Scientist: How does the starting nanobody sit on its target, a bacterial Imm33 domain-containing immunity protein?

Target: MPKTFFRDASTFRPIAVGYGSCIATDRITVDGAKVGYLYRETPDSPSDSGWRFFAGDESDEYVENPGNFELYDVNTIANYDPLIASCLEASPGSAFLRVDGKFVREKSERPDN

Starting nanobody: QVQLVESGGGMVQPGGSLRLSCAASGFRFRFFAMSWVRRAPGKGPEWVSTILQGGGITYYADSVKGRFTISRDNAKNTLYLQMNSLKPEDTALYYCARNKAFSRGLDGISYWGQGTQVTVSS

Computed backbone of the complex, before any changes:
């Protein structure tokens, strides 16, 4: 089923080109929310950046439904939220939260072993 | 840093029950599908079960279907495995595992815990 995207692709600019593909929820690309949570996992293929983007307000039921996600070029998500560019050089295993308009690395809850 | 800490293992006779727990920290637990994987002595890893982020959709290996129940409590960042009707062939080190996005089985595991031992013998 085609989705009605919040932004027109003809308006996209080269903000974060060359990073490859990613996964993002419809909260961002359909509903127009800013990215609130992102993490990088080991890429699934040579074209995959490993980045996964969420608004952060998605319910548990929303995030378990694959129909609420799509594959995008990373630059597409950067056009929805240019601030993600500040995170894109982080290695697989990294995660960030949006706090007061800036991305901060997700703190560990693990105590010192 | 992702941390997965399993507990609840032990020794039990055939036909017995155990409940395994996994305390998760260092990531947003509710955004990830989770799995149990086991490794029997001298064997490679075997996928046991996967539960999706909301807890409403579950998958099981044929060898445990009907006997094991996976569940999660997203408020407590905890994954569970209820194991009933245990058999000697269930003897293994049981690992809590975090899945890659939209992945199941062994190829879809991004992080592993250290495991908790389950031993089923008379």
């Amino acid at each position: 089923m085609p989705k009605t995207f919040f932004r027109d692709a003809s308006t996209f600019r080269p903000i974060a080109v060359g990073y490859g593909s990613c996964i993002a929820t419809d909260r961002i690309t359909v509903d127009g929310a800013k990215v609130g949570y992102l993490y990088r996992e080991t890429p699934d293929s040579p074209s995959d950046s490993g980045w996964r983007f969420f608004a952060g307000d998605e319910s548990d039921e929303y995030v378990e439904n694959p129909g609420n996600f799509e594959l995008y070029d990373v630059n597409t998500i950067a056009n929805y939220d240019p601030l993600i560019a500040s995170c894109l050089e982080a290695s697989p295993g990294s995660a960030f939260l949006r706090v007061d308009g800036k991305f901060v690395r997700e703190k560990s809850e693990r105590p010192d072993n | 840093q992702v941390q997965l800490v399993e507990s609840g293992g032990g020794m039990v006779q055939p036909g017995g029950s155990l409940r395994l727990s996994c305390a998760a920290s260092g990531f947003r637990f509710r955004f990830f599908a989770m799995s149990w994987v086991r490794r029997a002595p001298g064997k490679g890893p075997e996928w046991v079960s996967t539960i999706l982020q909301g807890g409403g959709i579950t998958y099981y290996a044929d060898s445990v279907k009907g006997r094991f129940t996976i569940s999660r409590d997203n408020a407590k960042n905890t994954l569970y495995l209820q194991m009933n009707s245990l058999k000697p062939e269930d003897t293994a080190l049981y690992y809590c595992a975090r899945n890659k996005a939209f992945s199941r089985g062994l190829d879809g595991i991004s992080y592993w815990g250290q495991g908790t031992q389950v031993t089923v013998s008379s």

Colleague: In CDR1, Phe31 rests against target Tyr37, Phe54, Gly56 and Val63. CDR2 gathers around target Glu64, while CDR3 reaches target Glu41, Asp44 and Phe69. Numbering is sequential along each chain, not an antibody scheme. All structures and outcomes here are computed predictions, untested by experiment.

Scientist: What about the binder mutant p.Phe32Leu + p.Phe102Trp + p.Tyr111Arg? Phe32 touches target Tyr39, Phe102 meets target Ile23, Pro66 and Phe69, and Tyr111 grazes target Gly93.

Colleague: It ranks far lower than the start, with no reliable placement. The phenylalanines may fit their hydrophobic patches closely, but no change is isolated.

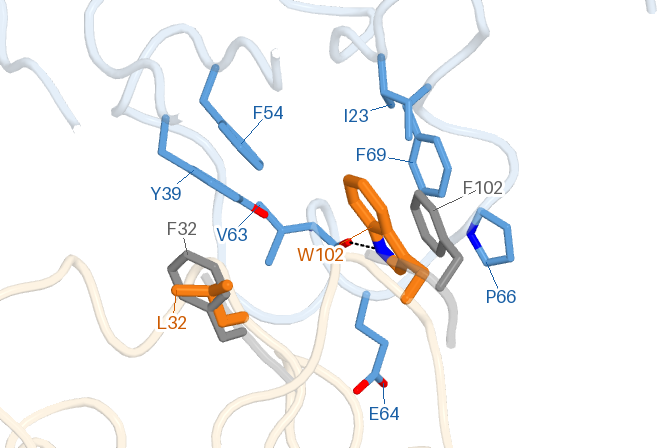
Binder p.Phe102Trp + p.Phe32Leu, with old side chains gray and new ones orange, near target Ile23, Tyr39 and Phe69 in blue. Dashes in these pictures mark polar contacts in a single prediction; some don't hold up in repeat predictions, and the text doesn't count them.

Scientist: And p.Arg28Pro + p.Leu52Ile + p.Ile57Asn? Arg28 lies against target Tyr37 and Leu97, the others against target Glu64.

Colleague: Predicted affinity is much lower, and the binding mode is uncertain. Proline could distort CDR1, or the CDR2 changes could loosen packing.

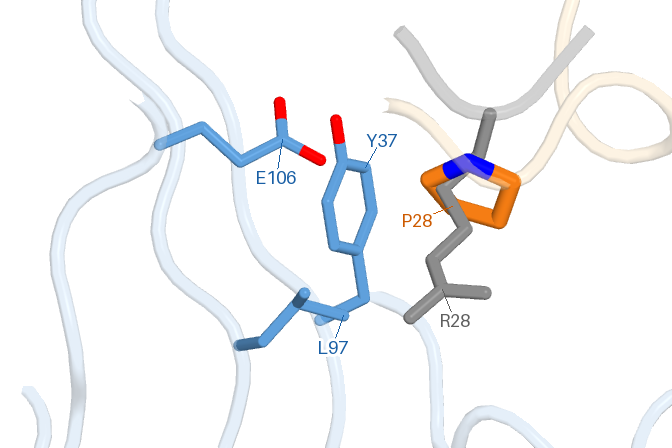
Binder p.Arg28Pro beside target Tyr37, Leu97 and Glu106.

Scientist: What of p.Phe27Ile + p.Arg28Gly? Phe27, next to that arginine, only brushes target Glu106.

Colleague: It ranks about the same, so the start stays. Both new residues make backbone hydrogen bonds to target Glu106, and Ile27 meets target Leu97, perhaps offsetting the arginine's lost packing.

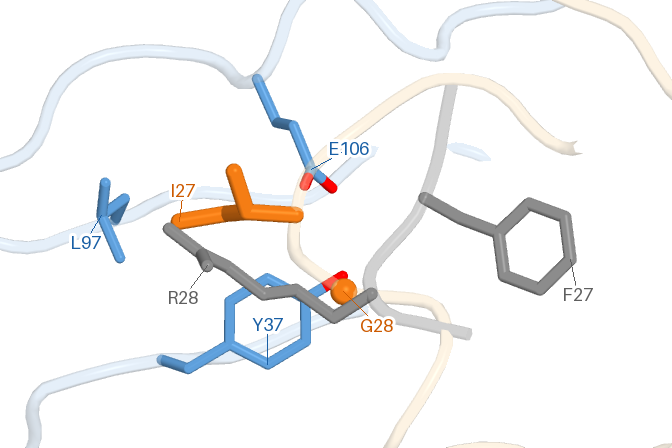
Binder p.Arg28Gly + p.Phe27Ile near target Tyr37, Leu97 and Glu106.

Scientist: How about p.Phe32Leu + p.Gln53Asp + p.Phe102Ser? Besides those two contacting rings, it replaces a glutamine touching target Val63 and Glu64.

Colleague: That is a large predicted loss, leaving no dependable pose. Removing aromatic surface and putting a negative charge near a glutamate could both contribute.

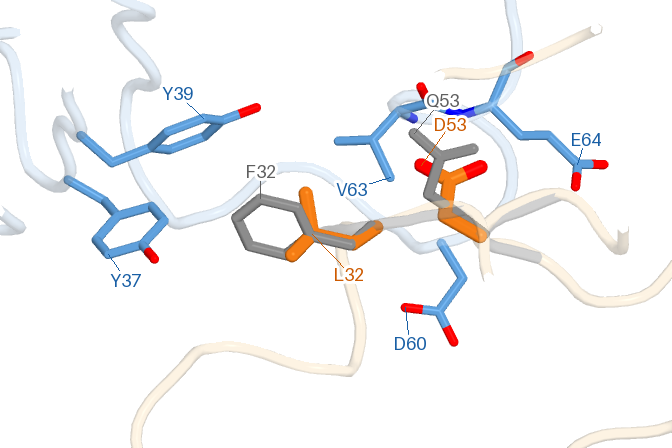
Binder p.Gln53Asp + p.Phe32Leu, overlaid on the earlier pose, near target Tyr39, Val63 and Glu64.

Scientist: And p.Gly56Ala + p.Leu106Val? Gly56 skims target Glu64, and Leu106 has no lasting contact.

Colleague: This is predicted to bind better and becomes the best design so far. Ala56 still only skims the target and Val106 makes no regular contact, so the contacts don't explain it.

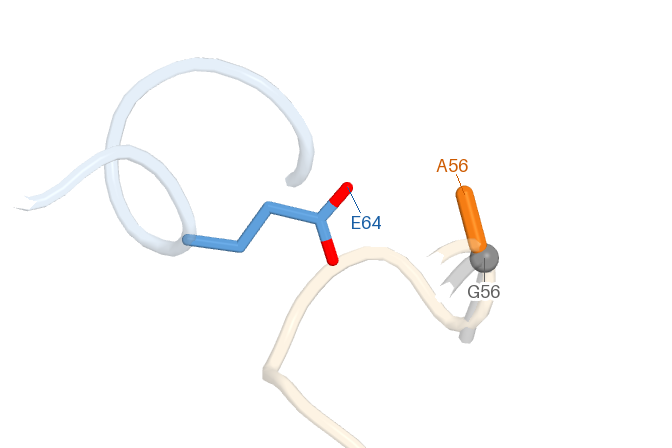
Binder p.Gly56Ala beside target Glu64.

Scientist: From there, p.Phe27Tyr + p.Gly54Ala? Phe27 brushes target Glu106, and Gly54's backbone hydrogen-bonds to target Glu64.

Colleague: Predicted affinity is essentially unchanged, and neither is kept. Tyr27 remains peripheral. Ala54 retains the bond and adds packing against target Asp60, Glu61 and Glu64, without evident benefit.

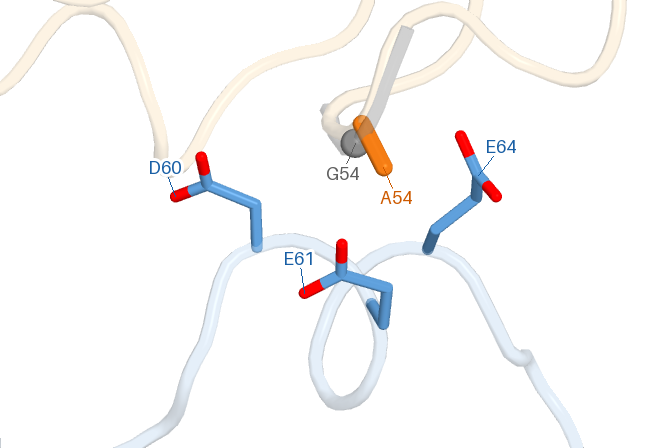
Binder p.Gly54Ala near target Asp60, Glu61 and Glu64.

Scientist: What about p.Arg28Trp + p.Ile57Lys + p.Phe102Ile? Their present partners include target Tyr37, Glu64 and Phe69, respectively.

Colleague: The mutant ranks far lower and cannot be placed reliably. Tryptophan might crowd its site, or isoleucine might replace a flat ring poorly, but the effects are inseparable.

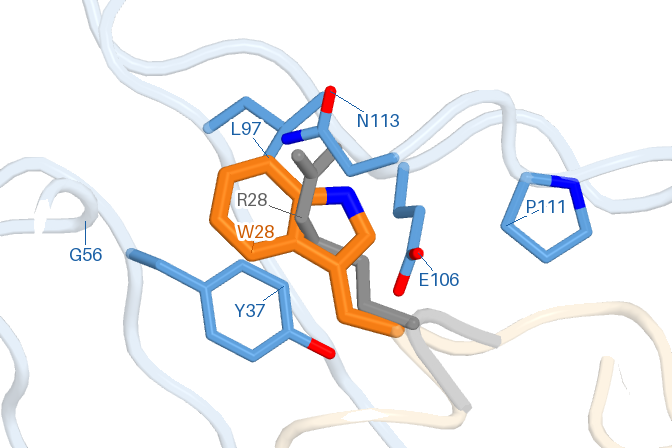
Binder p.Arg28Trp near target Tyr37, Leu97 and Glu106.

Scientist: And p.Phe31Thr + p.Phe32Ile? Those rings cover target Tyr37, Tyr39 and Phe54.

Colleague: It is predicted to bind much worse, with no clear pose. Smaller, beta-branched side chains probably cannot cover that aromatic patch as well.

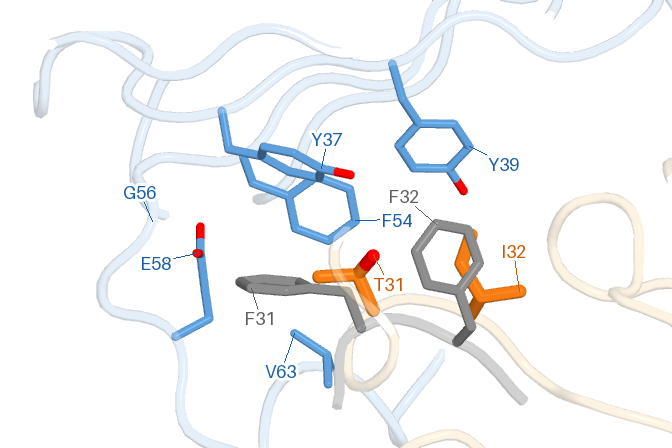
Binder p.Phe31Thr + p.Phe32Ile near target Tyr37, Tyr39 and Phe54.

Scientist: What happens with p.Phe31Leu + p.Leu52His + p.Gln53Trp? Phe31 and Gln53 share target Val63, and Leu52 touches target Glu64.

Colleague: Predicted affinity falls sharply, and no convincing arrangement emerges. Leucine is hydrophobic but lacks a ring, while the bulkier CDR2 residues may not fit.

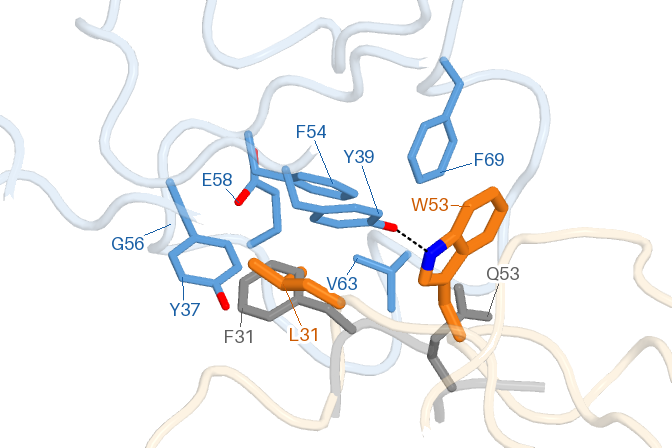
Binder p.Phe31Leu + p.Gln53Trp near target Tyr37, Phe54 and Val63.

Scientist: And p.Arg30Ser + p.Ala56Thr? Arg30 forms a salt bridge with target Asp60 and bonds to target Glu58's backbone; Ala56 grazes target Glu64.

Colleague: It ranks about level and is not retained. Ser30 and Thr56 hardly touch the target, and some contacts with target Leu97 and Glu64 disappear. New ones may compensate: binder Arg28 bonds to target Gly56's backbone, and binder Phe31 and Gln53 reach target Glu58 and Asp60, respectively.

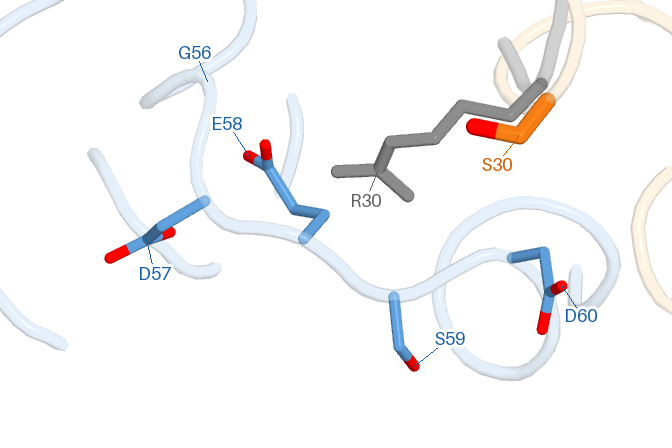
Binder p.Arg30Ser near target Glu58 and Asp60.

Scientist: What of p.Phe32Lys + p.Gln53Arg? Phe32 rests on target Tyr39, Gln53 on target Val63 and Glu64.

Colleague: The predicted loss is large. Lys32 keeps target Tyr39 and hydrogen-bonds to target Tyr37, while Arg53 lies against target Val63 and Phe69. Neither forms a salt bridge, so these charges may shed water with little compensation, despite the acidic surface nearby.

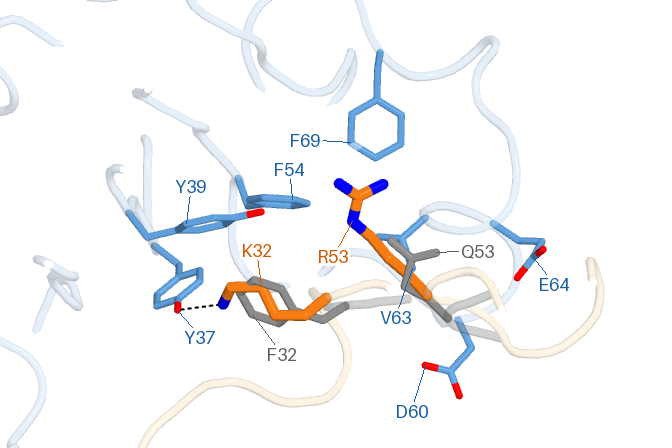
Binder p.Gln53Arg + p.Phe32Lys near target Tyr37, Tyr39, Val63 and Phe69.

Scientist: And p.Gln53His + p.Ala101Lys? That replaces the same glutamine, plus an alanine whose backbone bonds to target Glu41.

Colleague: It ranks far lower, without a trustworthy pose. A long lysine may lack room where the backbone approaches the target, though histidine could also be responsible.

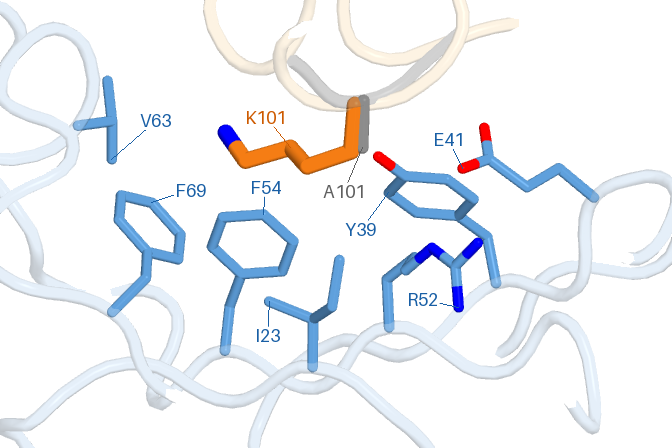
Binder p.Ala101Lys near target Tyr39, Glu41 and Arg52.

Scientist: How does p.Arg30Asn + p.Phe31Ile + p.Phe102Trp fare? It alters the salt bridge to target Asp60 and the rings on target Phe54 and Phe69.

Colleague: Predicted affinity is far lower. Asn30 hydrogen-bonds to target Asp60, Ile31 gains target Tyr39 but loses target Gly56 and Val63, and Trp102 loses target Pro66. Shape seems to matter beyond hydrophobicity.

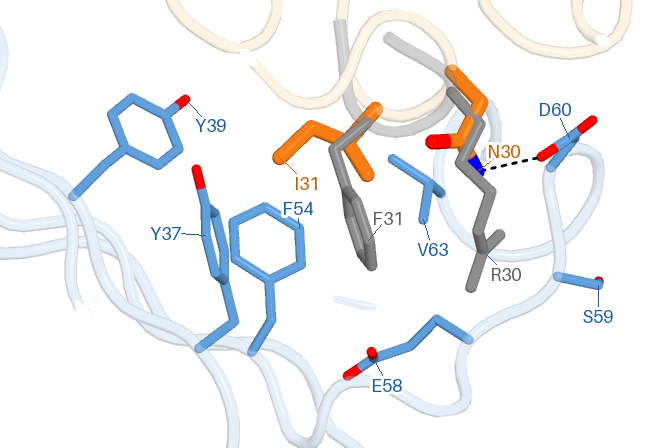
Binder p.Phe31Ile + p.Arg30Asn near target Tyr37, Phe54, Asp60 and Val63.

Scientist: And p.Arg28Ser + p.Gly54Ala + p.Asn99Gln? Arg28 touches target Tyr37 and Leu97, Gly54 bonds to target Glu64, and Asn99 has no consistent partner.

Colleague: This ranks higher and becomes the best design so far. The pose shifts. Ser28 keeps target Tyr37 and hydrogen-bonds to target Glu106 through backbone and side chain, while Ala54 adds packing against target Asp60 and Glu64. A hydroxyl suits a carboxylate, so serine plausibly helps, especially as Ala54 appeared in a neutral mutant. Still, Gln99 could act indirectly.

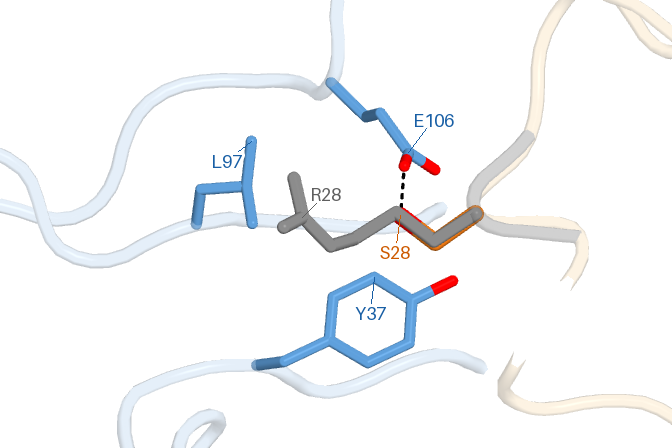
Binder p.Arg28Ser near target Tyr37, Leu97 and Glu106.

Scientist: On that background, p.Ser28Glu + p.Phe31Ile + p.Phe32Trp? These positions hold target Glu106 and the aromatic patch around target Tyr37 and Tyr39.

Colleague: It is predicted to bind far worse. The binder moves: Glu28 loses steady contact, Ile31 meets target Val63 and Phe69, and Trp32 meets target Asp60, Val63 and Glu64. Charge repulsion and altered shapes may dislodge CDR1.

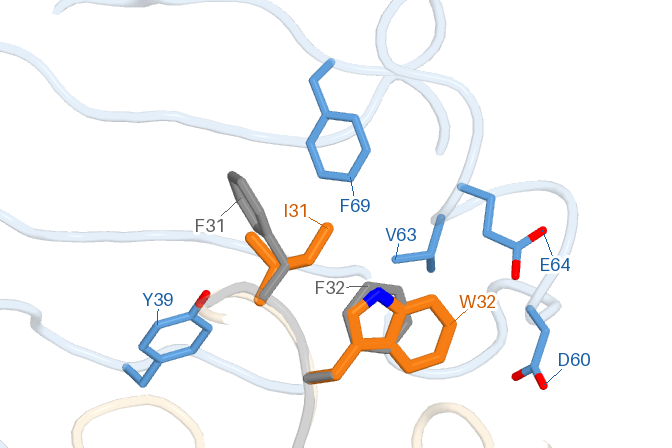
Binder p.Phe31Ile + p.Phe32Trp, with the old binder overlaid on the new pose, near target Tyr39, Val63 and Phe69.

Scientist: What about p.Ala56Arg + p.Lys100Tyr? Ala56's backbone now bonds to target Glu64. Lys100 touches target Glu41, bonds to target Thr42's backbone and pairs with target Asp44.

Colleague: A large predicted loss follows, with a shifted pose. Tyr100 lies against target Glu41 and Thr42 without the lysine's hydrogen bond or salt bridge. Arg56 gains a salt bridge to target Glu61, which apparently cannot compensate and might itself displace the binder.

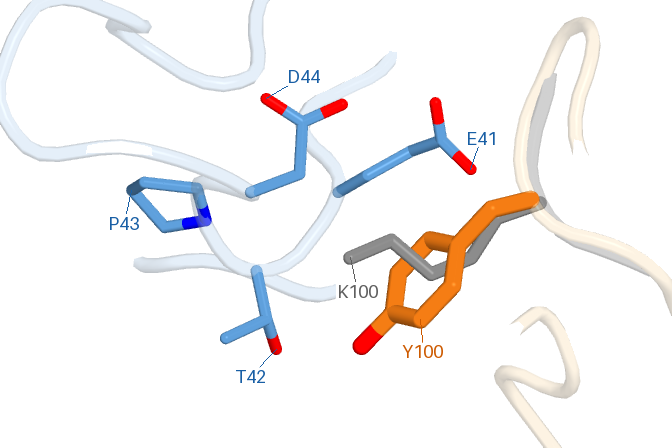
Binder p.Lys100Tyr near target Glu41, Thr42 and Asp44.

Scientist: And p.Phe27Tyr + p.Thr58Lys + p.Arg104His? Phe27 grazes target Glu106, and the others lack persistent contacts.

Colleague: Predicted affinity is higher, so these changes are kept. The pose shifts, but Tyr27 still only grazes the target, and Lys58 and His104 find no regular partner. Their contacts leave the gain unexplained.

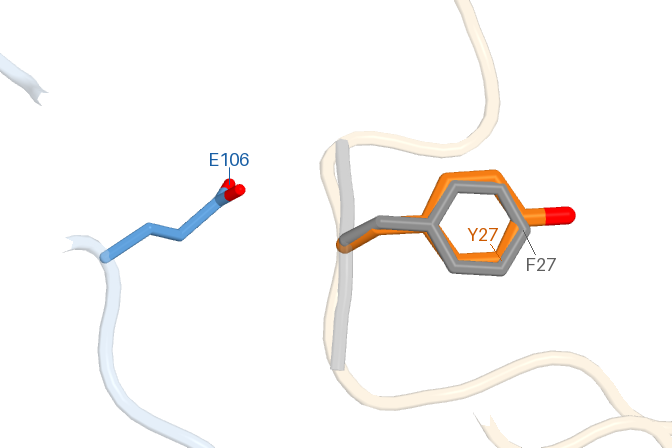
Binder p.Phe27Tyr beside target Glu106.

Scientist: Which design is best overall?

Colleague: That one, which ranks far higher than the start. It carries p.Phe27Tyr + p.Arg28Ser + p.Gly54Ala + p.Gly56Ala + p.Thr58Lys + p.Asn99Gln + p.Arg104His + p.Leu106Val.

Final nanobody: QVQLVESGGGMVQPGGSLRLSCAASGYSFRFFAMSWVRRAPGKGPEWVSTILQAGAIKYYADSVKGRFTISRDNAKNTLYLQMNSLKPEDTALYYCARQKAFSHGVDGISYWGQGTQVTVSS

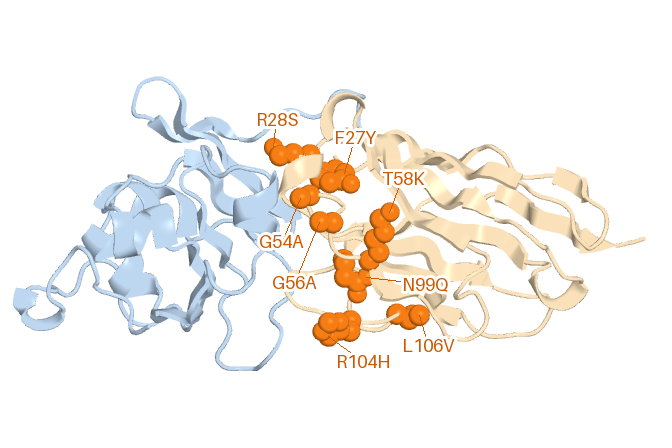
The final complex, with the target pale blue, the binder pale orange and side chains differing from the start as orange spheres.

Scientist: What does this target want from a binder?

Colleague: The predictions favor phenylalanines at binder positions 31 and 32, covering target Tyr37, Tyr39 and Phe54, and at 102, against target Ile23, Pro66 and Phe69. Around them, they favor binder Lys100 paired with target Asp44, a small Ala101 by target Glu41, and a neutral Gln53 on target Val63. Small residues at binder 54 to 56 offer backbone hydrogen bonds to target Glu64, flanked by hydrophobic binder Leu52 and Ile57. Binder Ser28 suits target Glu106, while binder positions 27 and 30 appear more tolerant.

They argue against resizing the three phenylalanines or adding positive charge at packed positions merely because the target is acidic. Every mutant combines changes, so these preferences remain inferences.